Tuning a nanobody against ribosomal protein uL18

The starting design was a nanobody modelled against the strands and neighbouring loops of uL18, a protein of the bacterial large ribosomal subunit. All structures here were predicted, and every effect on binding was judged by computation rather than measured.

Target sequence: MREKSRKLRVRAKLPGGRPRLSVFVSNRHILAQVIDDEKGKTLVAASDKEAGGGKTIAVAKKVGEILGKKAVAKKVVKVVFDRGGRSYHGRVKALAEGARAQGLEF

Starting nanobody: QVQLQESGGGLVQAGGSLRLSCAASGSTSNIYAMGWYRQAPGKEREFVAGIFDDGSTFYADSVKGRFTISRDNDTVYLQMNSLKPEDTAVYYCAAISLVEGGPGDLTTYWGQGTQVTVSS

Structure prediction before any mutation:
């Protein structure tokens, strides 16, 4: 029984692996989360509210830095970047760069 | 504390429509954003659509033009038109709340999910 369960778990192609960095960007707000899909939980989050407010590239970078610091403090280093179909430039790029500067790998 | 109740899932033929609802209750005054994610069997949970407290929205490319997110008070809706078998998934509501007493603190709440099945 136990060996059969191990073999099934090892042989199955399970989803997930790395937590996912999900980014929400609108005209007025910036929000980022690191989500554990297997547990259905958010591990860390950061927003423009923590970075002094606003929607500039500088604020986006700071949001990324705050997120990265929180993630690394929880020993979450390797993530999958989920842009939600947005282009990698501007605020999305700045957020990603801020997170990488704090040690996130993606 | 925020509780999320999803509804509106079900079985529908390809090309059909469904409307998902997510009602937030509890300490909802500090909800900053609400949105929908979905997870198909064997795949990672992926973003679908979101709406901020100021009404601004954004969508995953895979659903643009077919899905519309909207908000009425603490209830968020996802109108899903022109459904495809690829849209089959469990759809999860998420709410991101600012914690009282801490301007930089965020808590994310997740619903239990509602199954959407699109048959060919």
């Amino acid at each position: 029984m136990r060996e059969k369960s191990r073999k099934l778990r090892v042989r199955a192609k399970l989803p997930g692996g790395r937590p996912r960095l999900s980014v929400f960007v609108s005209n007025r707000h910036i929000l980022a989360q690191v989500i554990d899909d297997e547990k259905g939980k958010t591990l860390v989050a950061a927003s423009d509210k923590e970075a002094g407010g606003g929607k500039t590239i500088a604020v986006a970078k700071k949001v990324g830095e705050i997120l990265g610091k929180k993630a690394v403090a929880k020993k979450v280093v390797k993530v999958v970047f989920d842009r939600g179909g947005r282009s990698y430039h501007g605020r999305v790029k700045a957020l990603a760069e801020g997170a990488r500067a704090q040690g996130l790998e993606f | 504390q925020v509780q999320l109740q999803e509804s509106g899932g079900g079985l529908v033929q390809a090309g059909g429509s469904l409307r998902l609802s997510c009602a937030a209750s509890g300490s909802t005054s500090n909800i900053y954003a609400m949105g929908w994610y979905r997870q198909a069997p064997g795949k990672e949970r992926e973003f679908v659509a979101g709406i901020f407290d100021d009404g601004s929205t954004f969508y995953a490319d895979s659903v643009k033009g077919r899905f519309t997110i909207s908000r009425d008070n603490d209830t968020v809706y996802l109108q899903m038109n022109s459904l495809k078998p690829e849209d089959t998934a469990v759809y999860y509501c998420a709410a991101i709340s600012l914690v009282e007493g801490g301007p930089g603190d965020l808590t994310t709440y997740w619903g239990q999910g509602t199954q959407v099945t699109v048959s060919s």

Numbering runs sequentially along each chain, without an antibody scheme. The nanobody's framework residues Y37 and F47 and its CDR2 residues F52 and F58 gathered around target F24. Its Y32, in CDR1, lay among target H29, L31 and K49, while D54 formed a salt bridge with target R28. CDR3 and the adjoining W110 reached across target L31, Q33, T42 and A45. Each candidate carried mutations in the nanobody and was compared with the template, the best design up to that point.

1. T108N changed a CDR3 threonine that hydrogen-bonded to target Q33 and rested against target T42. Following this mutation, the target was predicted to be bound worse than by the template. The candidate could not be placed reliably, so its contacts were unknown. Asparagine can also hydrogen-bond, but it may have lacked the compact, branched shape that fitted here.

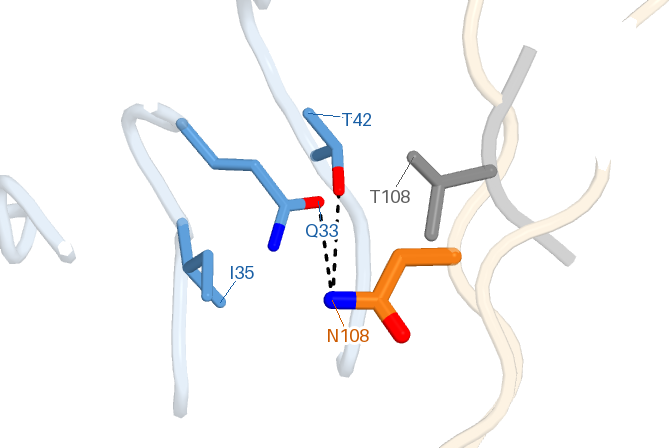
T108N beside target Q33, I35 and T42, with the old side chain gray, the new one orange and target residues blue. Dashes in these pictures mark polar contacts in a single prediction; the text goes by what most predictions agree on, which may be fewer bonds.

2. Y32K/L106W replaced the tyrosine, which hydrogen-bonded to target H29 and D48, and a CDR3 leucine lying against target A45 and A46. Versus the template, this candidate was predicted to be the weaker binder. No dependable binding geometry emerged. A lysine near target K49 or an oversized tryptophan could each have been responsible.

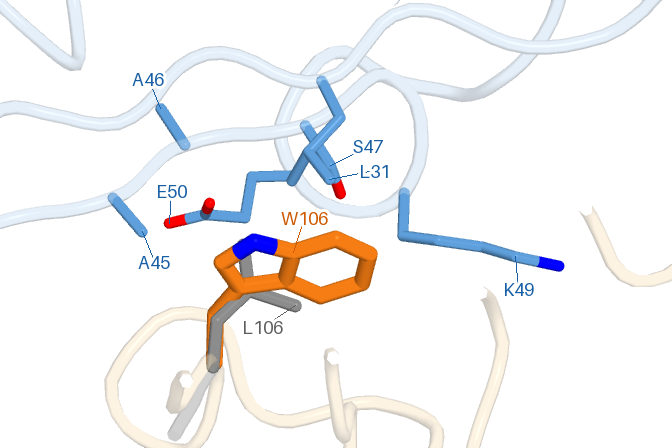
L106W, laid onto the earlier design's pose, near target L31, A45 and A46.

3. Y32F/L106G removed the hydroxyl from the same tyrosine and the whole side chain that met target A45 and A46. The candidate was expected to associate less readily than the template. Its position on the target was uncertain. It had given up both a hydrogen-bonding group and nonpolar bulk, and the two costs could not be separated.

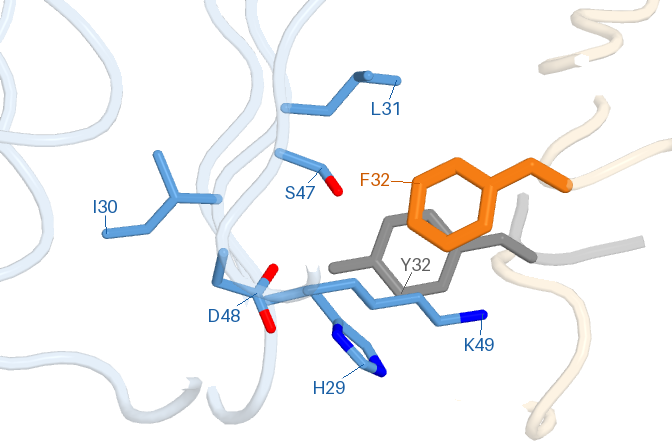
Y32F among target H29, L31, D48 and K49.

4. I96F enlarged a CDR3 residue that touched target L31. Predicted binding improved, and the candidate became the template. The phenylalanine reached target F24 and Q33 as well as L31, suggesting that a broad ring covered this largely nonpolar strand surface more fully. Elsewhere, the nanobody's L106 gained contact with target L31, and its D105 formed a salt bridge with target K70.

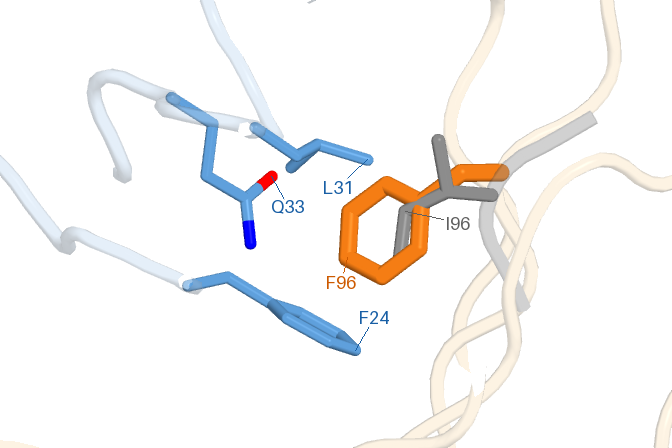
I96F with target F24, L31 and Q33.

5. L106H put a polar ring in place of the leucine that now sat against target L31 and A45. The computed strength of binding shrank sharply, and the model no longer settled on a trustworthy arrangement. Histidine probably suited these nonpolar neighbours poorly. The earlier tryptophan and glycine candidates were consistent with a preference for a medium-sized aliphatic side chain, although each carried a second mutation.

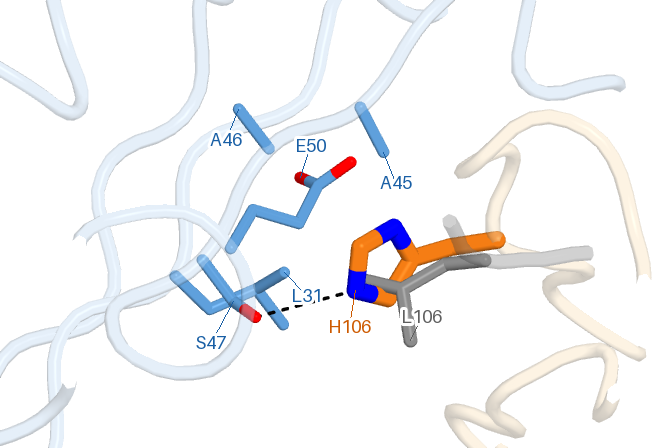
L106H near target L31, A45 and A46.

6. M34V/E100P changed a CDR1 methionine that only grazed target F24 and a CDR3 glutamate with no lasting target contact. With these mutations, the target was predicted to be bound better, and both were carried forward. Neither new residue added a contact. However, the nanobody's F58 reached target G84 and its D105 settled against target E50, while its Y32 left target L31 and its Y37 lost a hydrogen bond to target S22. The gain may have come indirectly through loop shape, since proline restricts the backbone, but neither mutation was tested alone.

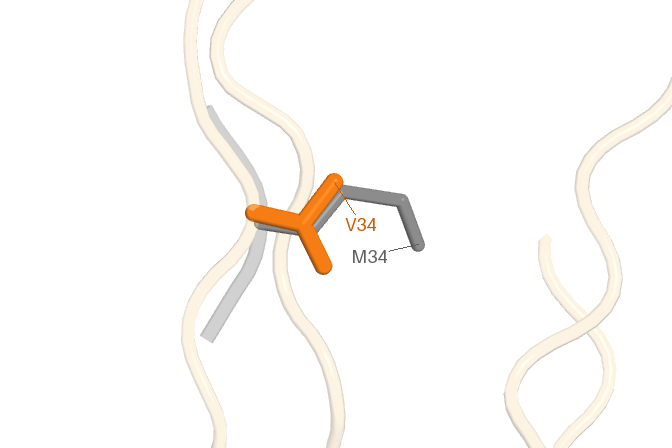
M34V, with no target residue close enough to be drawn.

7. Y32F, now on its own, altered a tyrosine that hydrogen-bonded to target H29 and D48 and leaned on target S47 and K49. Against the template, it was the weaker binder in the prediction. The ring kept S47 and K49 and picked up target L31, but both hydrogen bonds disappeared, as did the packing of nanobody D105 against target E50. In this setting, the added nonpolar contact apparently did not repay those losses.

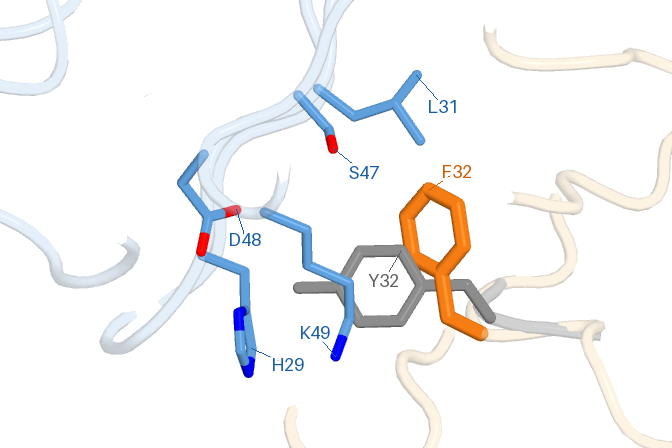
Y32F with target H29, L31, S47, D48 and K49.

8. G50V/Y59S altered two CDR2 residues at the margin of contact, the glycine near target F24 and the tyrosine near target G84. The modelled association was far less favourable than the template's, and no reliable placement was found. Such faint original contacts explained little. Valine might have crowded the aromatic rings around target F24, or losing the tyrosine might have unsettled CDR2.

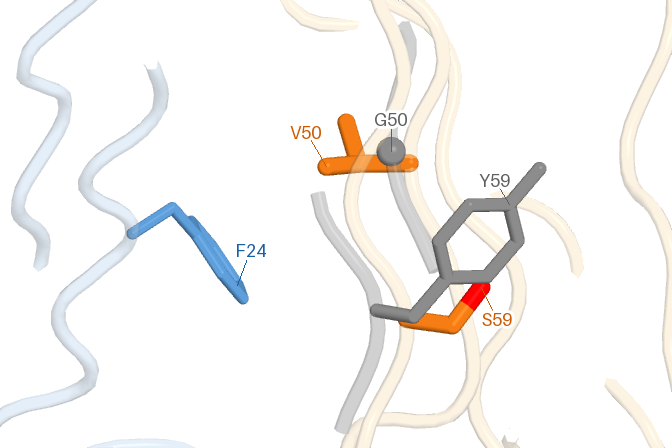
G50V/Y59S, with target F24.

9. G50D/I51V/F58L changed two residues that skimmed target F24, along with the phenylalanine that contacted target F24, V25, G84 and R86. Predicted binding worsened greatly, leaving the geometry unresolved. Burying a charge beside target F24 was one plausible cost, though the other mutations could also have contributed.

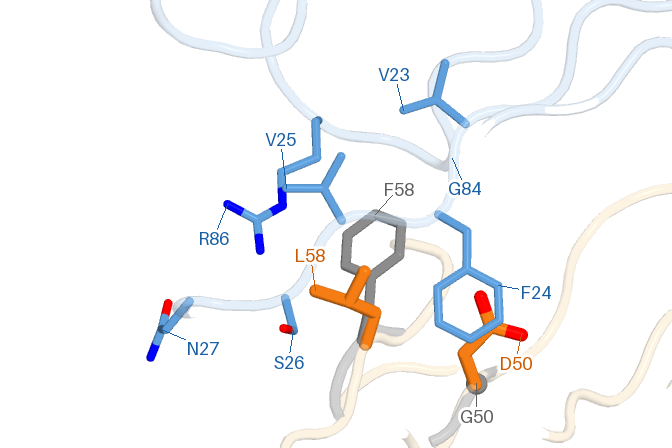
F58L and G50D, laid onto the earlier design's pose, near target F24, V25, G84 and R86.

10. G104Q gave a side chain to a CDR3 glycine that lightly brushed target S47, K49 and E50. The expected strength of binding fell. Glutamine did contact target K49 and E50, but the neighbouring nanobody D105 lost its packing against E50, remaining near that like charge while forming a salt bridge with target K70. The new contacts seemed to come at the price of a rearranged loop.

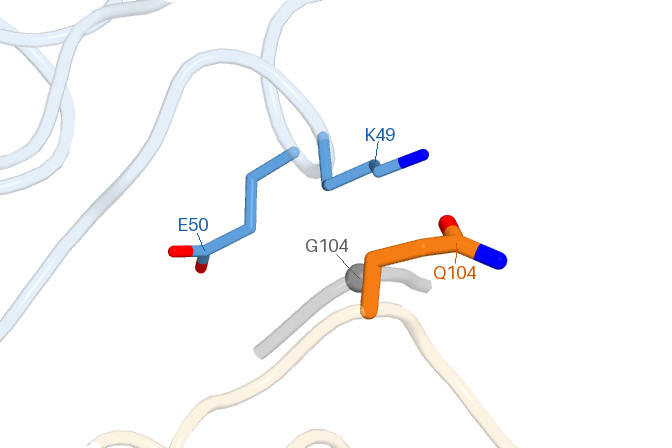
G104Q beside target K49 and E50.

11. G104S placed a much smaller side chain at the same lightly touching position. After this mutation, the target was predicted to be bound far worse than by the template. Serine met target E50, nanobody D105 changed partners as before, and nanobody F58 lost target G84. Since serine fared worse than glutamine, bulk alone was an unlikely cause. The loop may have needed a backbone conformation that glycine adopts most easily.

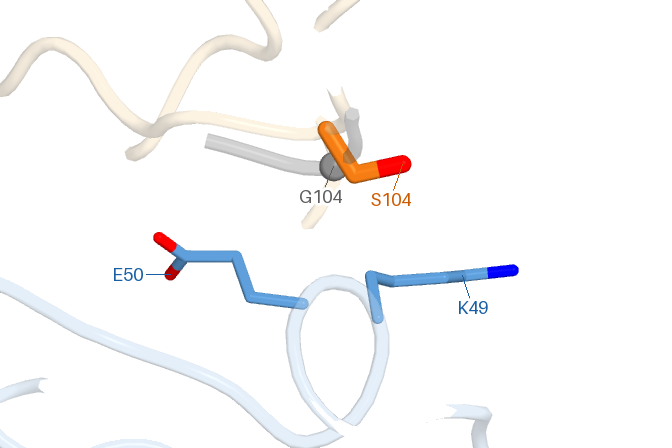
G104S beside target K49 and E50.

12. T57L/F58L changed a CDR2 threonine on the fringe of target S26 and the phenylalanine spanning target F24, V25, G84 and R86. This candidate was computed to be much weaker than the template. L57 made no persistent contact, and L58 touched only target F24 and S26. The whole nanobody shifted, with its A33 and F52 losing target F24 and its Y37 losing target I35. Losing the hold on the target's loop at G84 and R86 may have let it slip.

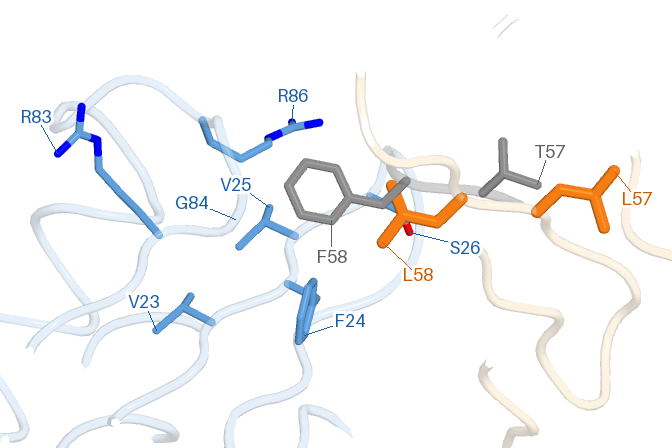
T57L/F58L with target F24, V25, S26, G84 and R86.

13. G104K introduced a positive charge at the glycine bordering target S47, K49 and E50. The candidate was predicted to associate far less readily than the template. Lysine made only glancing contact with target E50 and K70, and formed no salt bridge. Nanobody D105 rearranged again, while F58 and W110 lost target G84 and I35 respectively. That such different side chains disturbed the same neighbour strengthened the case for glycine.

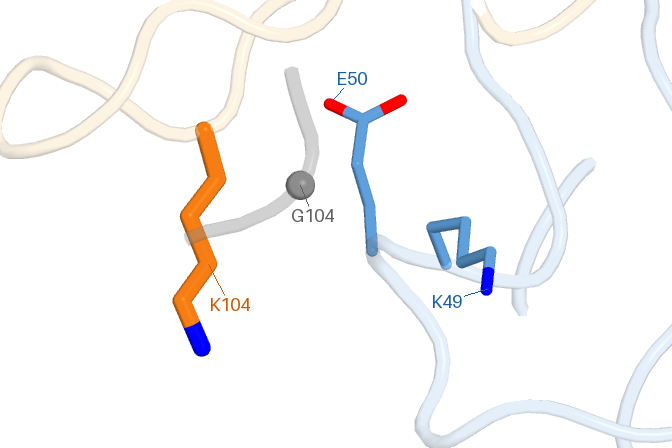
G104K beside target K49 and E50.

14. D54G/T108S trimmed a CDR2 aspartate then hydrogen-bonded to target H29 and the threonine resting on target T42. Modelled binding worsened markedly, with no credible placement. Loss of the aspartate's polar contact or of the threonine's methyl group could have mattered, and the pair did not reveal which.

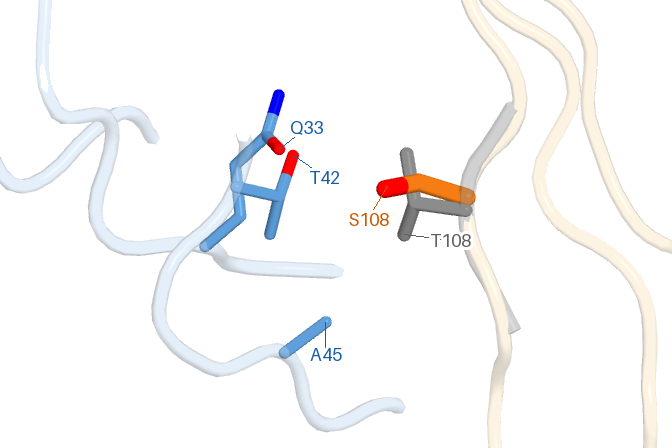
T108S, laid onto the earlier design's pose, near target Q33, T42 and A45.

15. Y32F/F58D/D105E changed the tyrosine bonded to target H29 and D48, the phenylalanine against target F24, V25, G84 and R86, and the aspartate against target E50. The predicted strength of binding grew greatly, and this became the template. D58 kept contact with target F24 and V25, hydrogen-bonded to the V25 backbone and formed a salt bridge with target R86. F32 lay against target H29, L31, S47 and K49, while E105 touched target E50 despite their like charges. Nanobody F96 lost target F24. The polar contacts of D58, which leucine could not have made, offered an attractive explanation, especially as Y32F alone had been unfavourable. Still, no candidate isolated F58D or D105E.

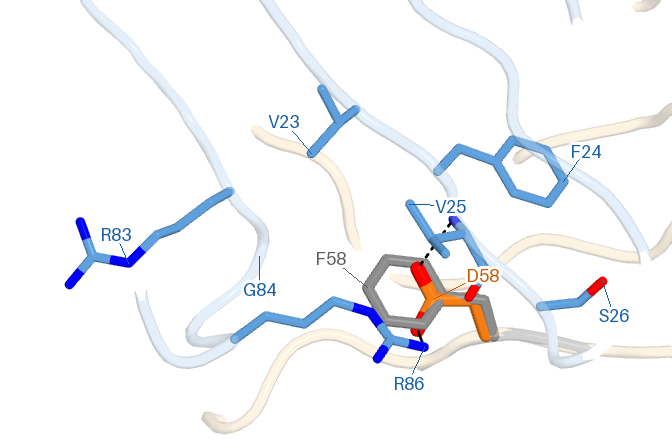
F58D with target F24, V25, G84 and R86.

16. G50W/D54Q/F96Y replaced the glycine near target F24, the aspartate paired with target R28 and H29, and the phenylalanine against target L31 and Q33. The target was expected to be bound far worse than by the template, and the complex could not be modelled with confidence. Crowding by tryptophan, a lost salt bridge and a buried hydroxyl were all possible causes. Every candidate that replaced G50 had fared badly, though always with other mutations present.

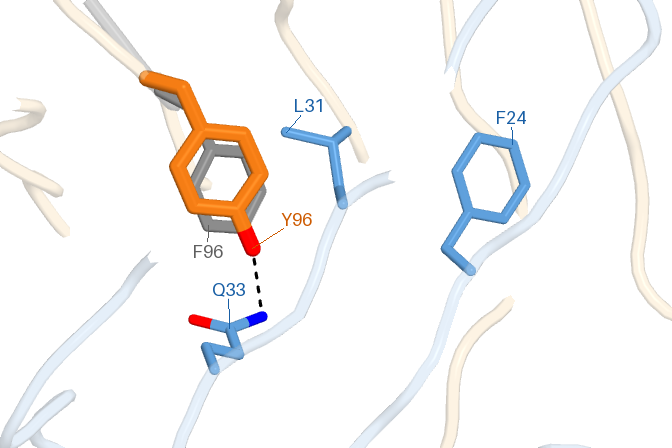
F96Y with target F24, L31 and Q33.

17. E105H removed the negative charge from the CDR3 residue lying against target E50. Versus the template, the candidate was predicted to be the weaker binder. Histidine only grazed target E50 and K70, although nanobody F96 regained target F24. The glutamate's packing was apparently worth more than any relief from charge repulsion.

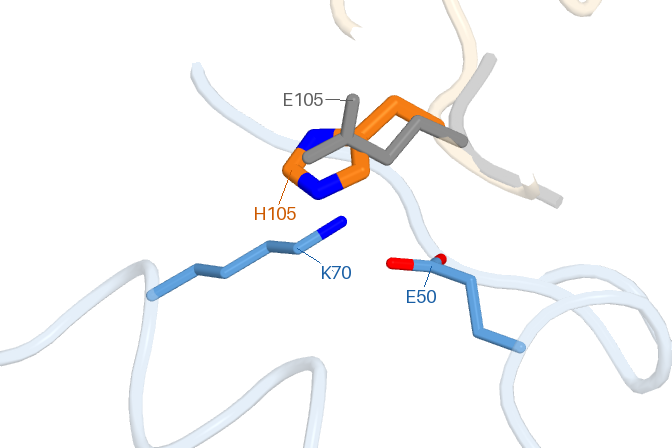
E105H near target E50 and K70.

18. P103A replaced a CDR3 proline that made only marginal contact with target K49 and E50. The candidate was predicted to associate about as readily as the template, which was retained. Alanine was equally peripheral, suggesting that the proline ring contributed little here.

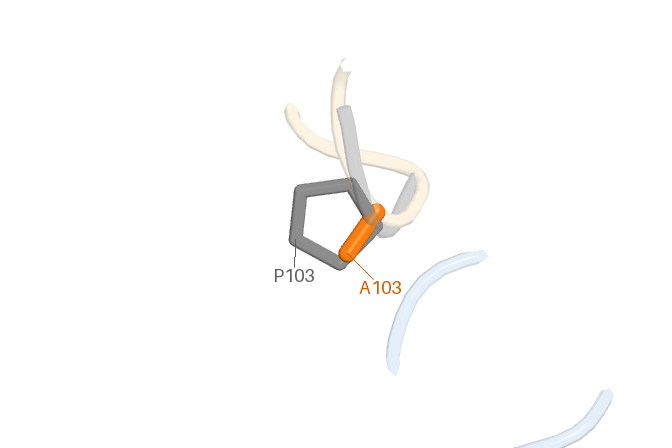
P103A, with no target residue close enough to be drawn.

The best design overall was candidate 15, carrying Y32F/M34V/F58D/I96F/E100P/D105E. It had a confidently modelled interface and was predicted to bind far better than the starting nanobody.

Final nanobody: QVQLQESGGGLVQAGGSLRLSCAASGSTSNIFAVGWYRQAPGKEREFVAGIFDDGSTDYADSVKGRFTISRDNDTVYLQMNSLKPEDTAVYYCAAFSLVPGGPGELTTYWGQGTQVTVSS

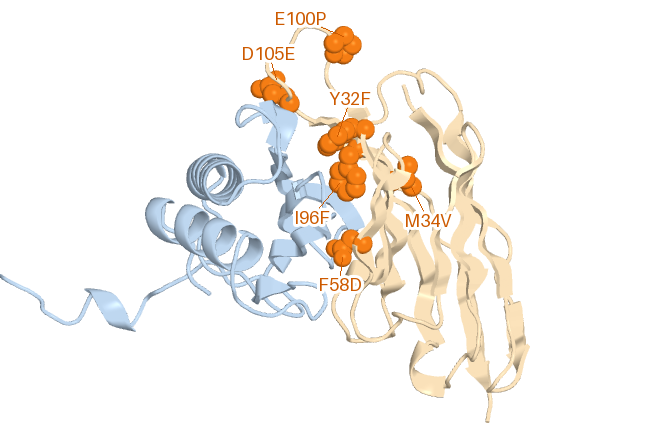
The whole final complex, with the target pale blue, the nanobody pale orange and side chains differing from the start as orange spheres.

The predictions favoured nonpolar cover over the target's strands. The nanobody's F47 and F52 covered target F24, an aromatic ring at 96 covered target L31, and leucine at 106 met target L31, A45 and A46. Threonine at 108 and W110 held the edge at target T42. Around this core, the best model paired nanobody aspartates at 54 and 58 with target R28 and R86, and kept a glutamate at 105 against target E50. Position 32 carried an aromatic ring near target H29 and K49, with phenylalanine favoured only in combination with D58 and E105.

The predictions argued against replacing the nanobody's G104 and against histidine at 105 or 106 or asparagine at 108. Less directly, they discouraged any side chain at 50 and leucine at 58. They favoured filling the target's nonpolar surface and answering its arginines while preserving the shape of CDR3.